# Recognition of an HTH gntR-type domain-containing protein by a minibinder

The target was an HTH gntR-type domain-containing protein.

Target sequence: MDIDIDPDSSTAPFDQLRLQIIEQVRSGQLIAGTKIPTVRALAVEVGLAPNTVAKAYRELGEQGVIETRGKQGTFIASGGDPIRAGAEKAATGYVHELRKLGVSDEEILGFVQSALRGAE

Starting binder sequence: FSLFNSDDAWTKKELLEIAEIVIKYKDDFKNENGFFSIPADIDLEKLAKKYGLDEDIIADEYIWIYFYLLDDKLEELLKEIEKIDD

All structures and binding outcomes described here were computed, and none was tested by experiment.

## Round 1

For E55->R and D71->E, both in binder helix 3, the model expected binding to hold. R55 replaced a salt bridge to target R40 with a like-charge pairing, while E71 preserved the bridge to target R58. The bridge from position 55 therefore seemed dispensable. The starting design remained the parent sequence, the best design so far.

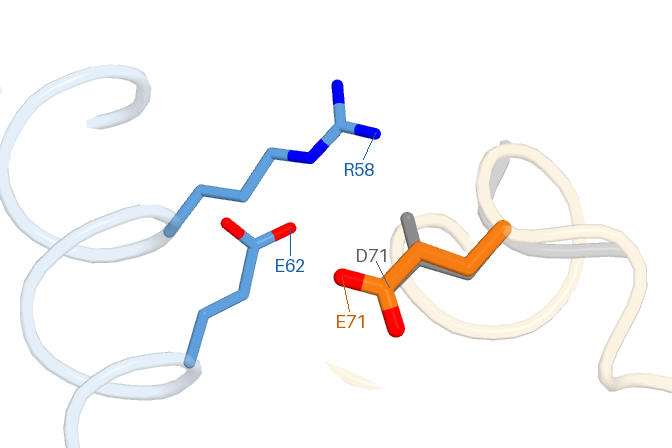
D71->E beside target R58 and E62, with the old side chain gray, the new one orange and target residues blue. Dashes in these pictures mark polar contacts in a single prediction; the text counts only contacts that most of the models share.

## Round 2

The loop variant with D8->S and L53->D was predicted to bind about as well as the parent sequence, which was kept. Position 8 lost its backbone hydrogen bond to target K71 and its packing against Q72, while D53 added a salt bridge to K71. Loss and gain may have cancelled.

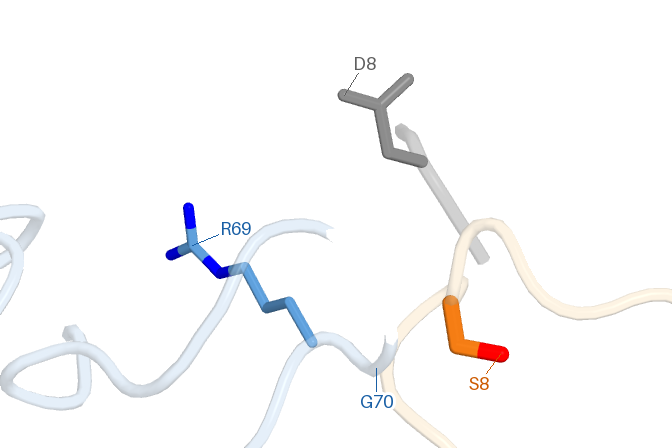
D8->S near target R69 and G70, with the old binder laid onto the new pose.

## Round 3

With W64->L in helix 3, the predicted interaction suffered, and the change was dropped. The tryptophan had rested against target Y57, I66 and T68 and hydrogen-bonded to T74, whereas the variant could not be placed reliably. Leucine was probably too small to cover this patch.

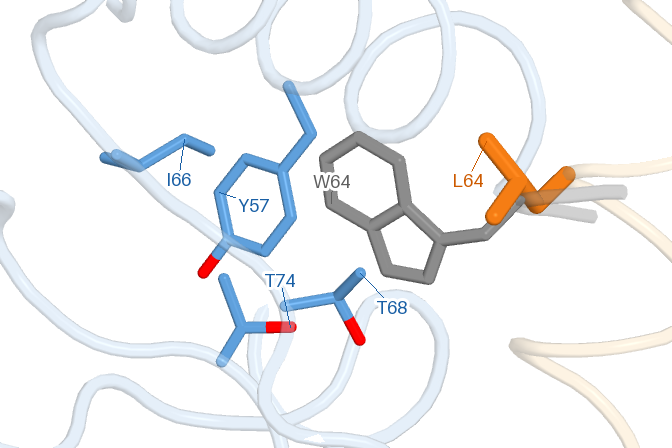
W64->L among target Y57, I66, T68 and T74.

## Round 4

The loop changes S2->M and A9->E left the modelled hold neither tighter nor looser, and were not kept. The original residues had only grazed target T68 and K71, respectively. M2 found no steady partner and E9 still only brushed K71, so its charge apparently added little.

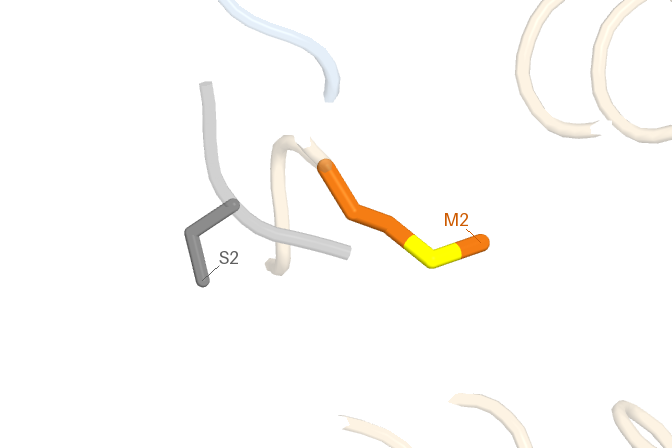
S2->M, with the old binder laid onto the new pose and no target residue close enough to draw.

## Round 5

With W10->F in a loop and D71->Y in helix 3, the predicted grip was far looser, and both were discarded. W10 had lain against target G70 and K71, and D71 had paired with target R58. The variant had no dependable placement, and the effects of the smaller ring and the lost charge could not be separated.

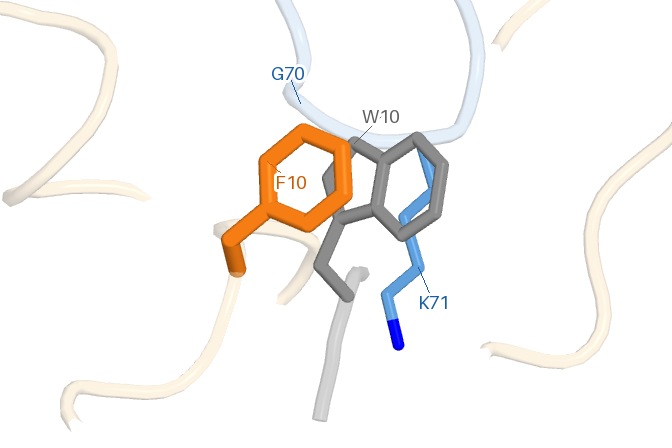
W10->F beside target G70 and K71.

## Round 6

For I38->E in helix 2, the model expected binding to rise sharply, and the variant became the parent sequence. Neither side chain made steady contact with the target, but binder F36 now packed against target R40 and binder D41 formed a salt bridge with it. The benefit seemed indirect, perhaps through a shift in how the binder sat.

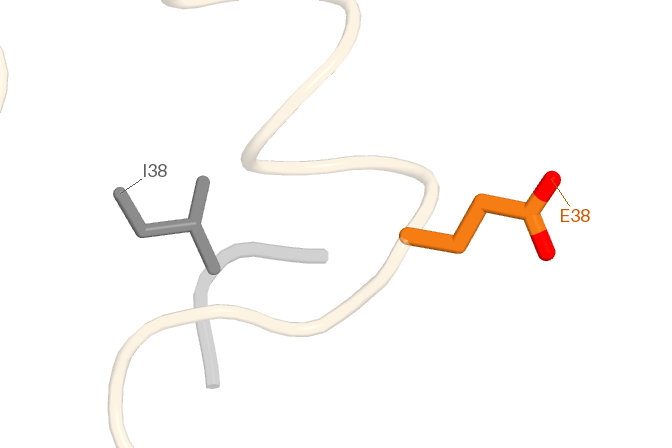
I38->E, with the old binder laid onto the new pose and no target residue close enough to draw.

## Round 7

The L70->V variant and the parent sequence were predicted to bind about equally, so leucine stayed. In helix 3, L70 had leaned on target R58, which the shorter valine no longer steadily reached. That contact appeared to contribute little.

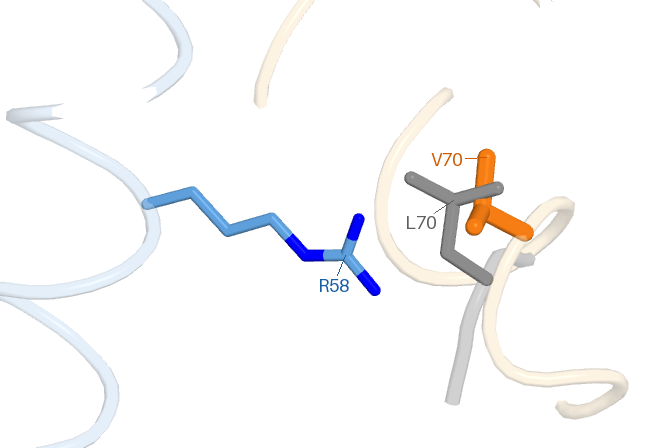
L70->V near target R58.

## Round 8

The computed interaction suffered with the loop changes L3->W and F36->Y, and neither was retained. W3 gained packing against target T68, while the ring at 36 moved from target R40 and P50 to N51. Binder D8 lost its backbone bond to target K71, and binder E38 replaced D41 in pairing with R40. These rearrangements may have outweighed the added packing.

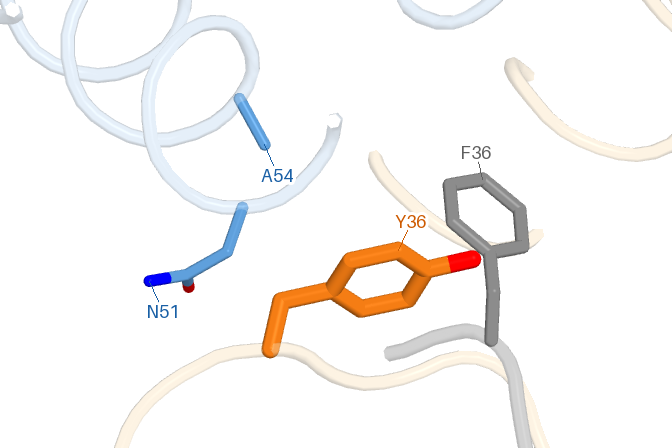
F36->Y near target N51 and A54, with the old binder laid onto the new pose.

## Round 9

The helix 3 changes D60->E and F67->Y loosened the predicted hold and were dropped. E60 kept the contacts with target T38 and V39 and added a hydrogen bond to T74. Y67 packed against target A54 as well as R58. These added contacts did not explain the decline.

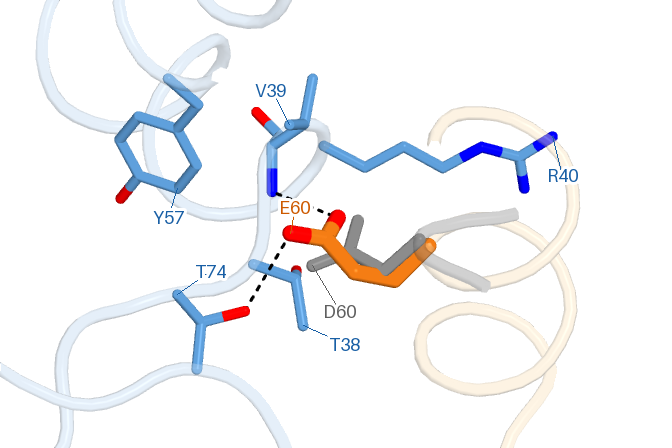
D60->E among target T38, V39, R40, Y57 and T74.

## Round 10

The W10->Y variant's modelled grip was far looser than before, so tryptophan stayed. Its loop contacts with target G70 and K71 gave way to a complex that could not be placed with confidence. This lone change suggested that the broad indole suited the target loop much better than a smaller, hydroxyl-bearing ring.

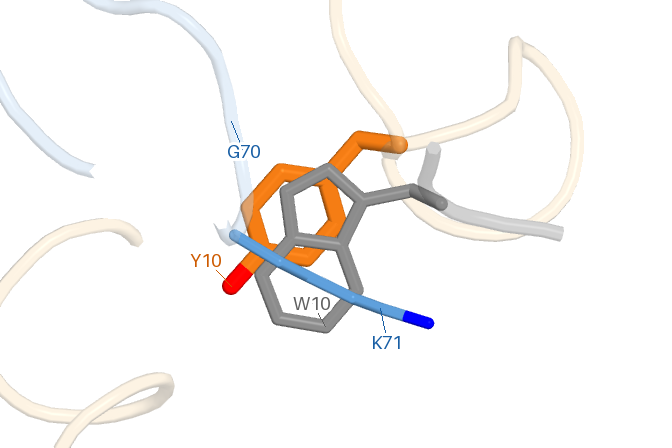
W10->Y beside target G70 and K71.

## Round 11

For F1->Y at the N-terminus and D60->T in helix 3, the model expected binding to fall, and the parent sequence stood. Position 1 went from no steady contact to grazing target T68. T60 lost close packing against target T38 and V39 and the hydrogen bond to the V39 backbone. Removing the carboxylate was a plausible cause, though it was not tested alone.

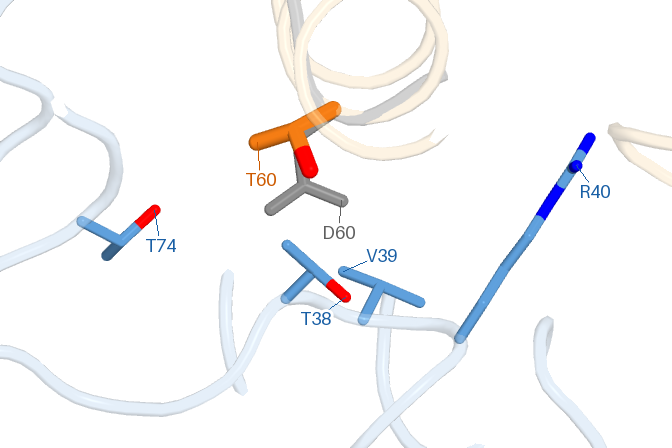
D60->T near target T38, V39, R40 and T74.

## Round 12

The variant with W10->K and F67->Y was predicted to bind far more weakly than the parent sequence and was rejected. W10 had covered target G70 and K71, and F67 had met target R58, but now no reliable arrangement emerged. Trading the indole for a positive charge beside K71 probably hurt, although Y67 may have contributed.

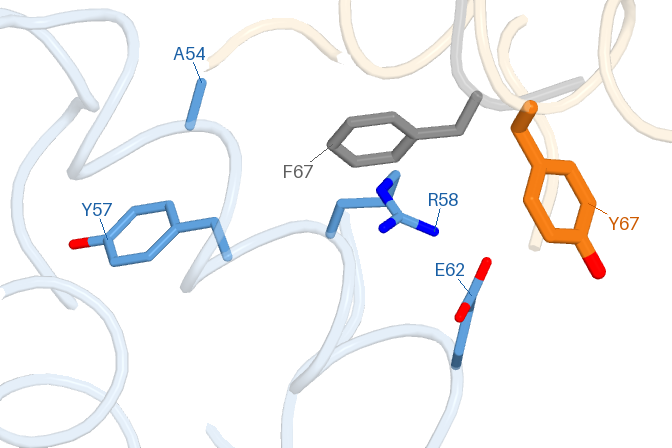
F67->Y near target A54, Y57, R58 and E62.

## Round 13

With F35->L in a loop and D60->L in helix 3, the predicted interaction suffered greatly, and both were discarded. F35 had touched target A54 and made a backbone hydrogen bond to N51, but the variant's placement was uncertain. Leucine could not reproduce D60's hydrogen bond to the target V39 backbone, a likely cost that was not isolated.

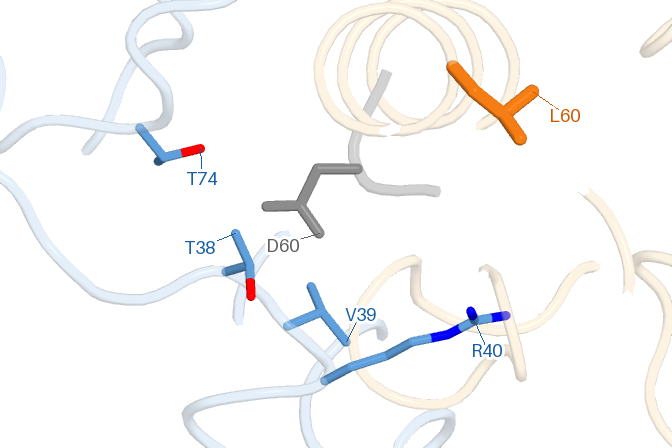
D60->L near target T38, V39, R40 and T74, with the variant laid onto the earlier design's pose.

## Round 14

Combining F36->Y with F67->E left the computed hold about the same, and the parent sequence stood. In its loop, Y36 left target R40, packed against P50, N51 and A54, and made a backbone hydrogen bond to N51. In helix 3, E67 kept its packing against target R58 and added a salt bridge. Either both changes were tolerated or their effects offset each other.

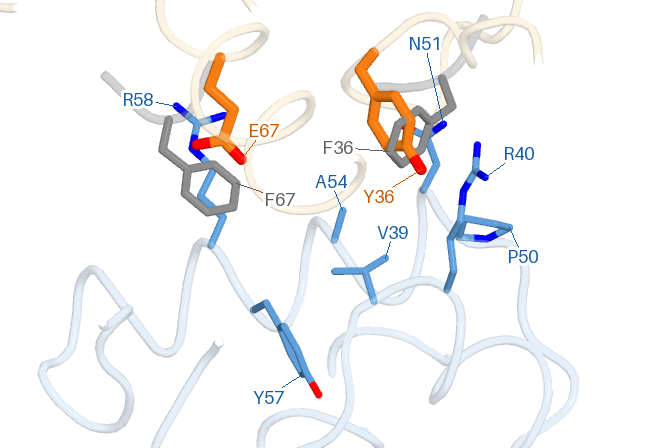
F36->Y and F67->E with target residues including R40, P50, N51, A54 and R58.

## Round 15

With the loop changes F1->H and L53->A, the expected grip was looser, and neither was kept. Position 1 still lacked a steady partner, and A53 met target K71 with a smaller side chain. Binder F36 and D41 lost their contacts with target R40, which paired with binder E38. The same exchange had occurred in round 8, suggesting a less favorable arrangement.

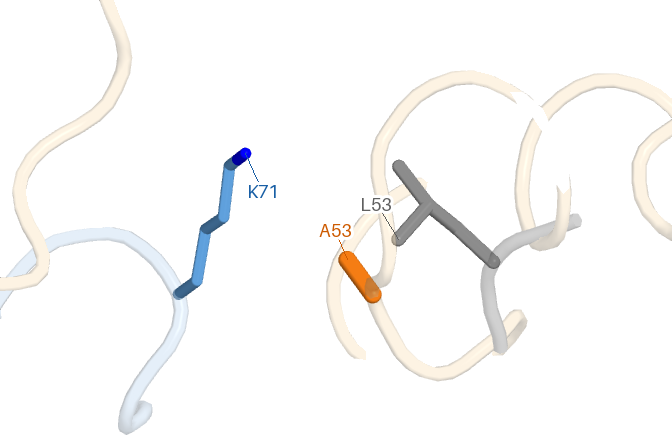
L53->A beside target K71.

## Round 16

For the loop changes D8->A and A9->G, the model expected binding to rise, and both entered the parent sequence. A8 gave up packing against target Q72 but kept the backbone bond to K71. G9 made a backbone hydrogen bond to K71, which alanine had only brushed, while binder I63 left target V39. Glycine's flexibility may have let the loop fit more closely, though neither change was tried alone.

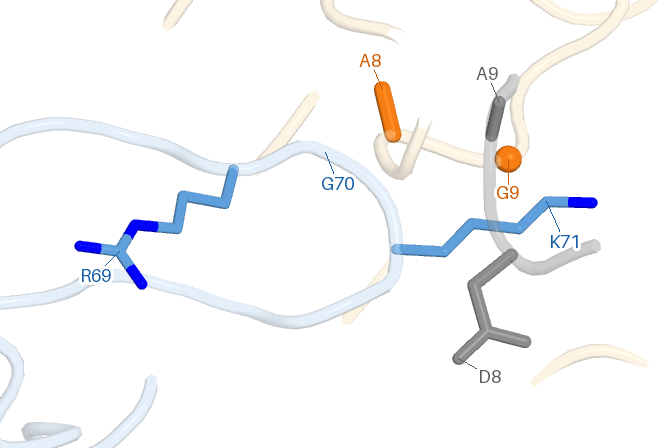
D8->A and A9->G near target R69, G70 and K71, with the old binder laid onto the new pose.

## Round 17

The variant with W10->F and W64->Y was predicted to bind more weakly than the parent sequence, so both tryptophans stayed. F10 still met target G70 and K71. Y64 kept target T68 and hydrogen-bonded to T74, but lost I66 and E67. Other contacts shifted too, with binder F36 losing its backbone bond to target N51. The smaller rings probably covered the target less fully.

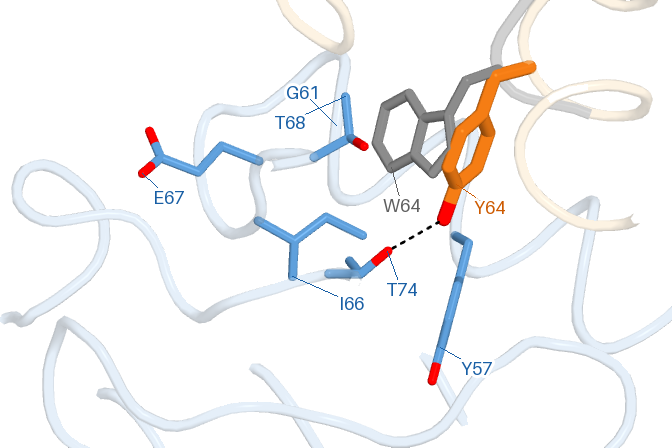
W64->Y among target Y57, I66, E67, T68 and T74.

## Round 18

The predicted interaction benefited from the loop changes N5->S and F35->P, and both were carried forward. Position 5 had no steady target contact before or after. P35 gave up packing against target A54 and the backbone bond to N51, which it now only skimmed, while binder F36 gained packing against N51. Proline may have steadied the loop, but the contacts did not clearly explain the gain.

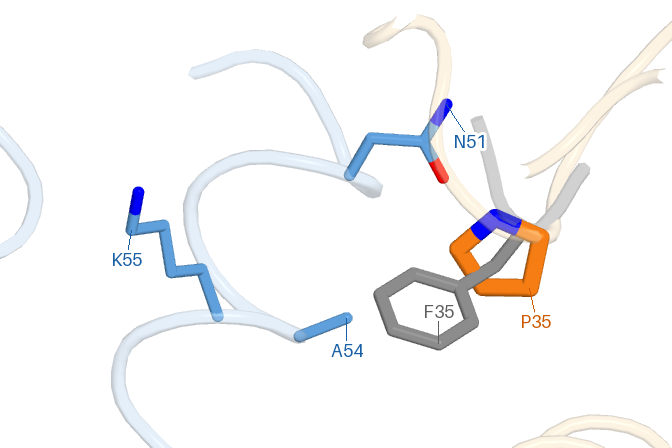
F35->P near target N51, A54 and K55.

## What the predictions favored

The best design carried N5->S, D8->A, A9->G, F35->P and I38->E. It had a confidently modelled interface and was predicted to bind far better than the starting design.

Final binder sequence: FSLFSSDAGWTKKELLEIAEIVIKYKDDFKNENGPFSEPADIDLEKLAKKYGLDEDIIADEYIWIYFYLLDDKLEELLKEIEKIDD

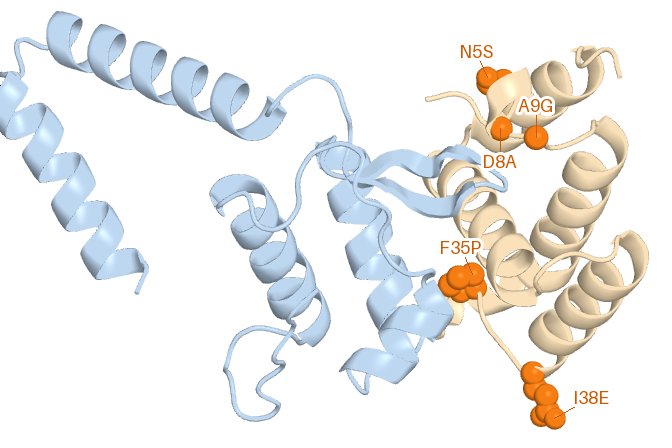
The final complex, with the target pale blue, the binder pale orange and side chains that differ from the start as orange spheres.

The predictions favored tryptophan at binder position 10, against target G70 and K71, and at position 64, against the target strand from I66 to T68. They also favored aspartate at binder position 60, hydrogen-bonded to the target V39 backbone, although its replacements were only tried alongside other changes.

Around target K71, the preferred binder offered small residues at 8 and 9 for backbone bonding, leucine at 53 for packing and an acid at 14. Near target R40, it placed an aromatic ring at 36 and an acid at 41, apparently helped indirectly by glutamate at 38 and perhaps by proline at 35. Binder positions 55 and 70 seemed more permissive.

The changes to avoid, by these predictions, were smaller replacements for either tryptophan, a longer or uncharged side chain at 60, and combinations that drew binder F36 and D41 away from target R40.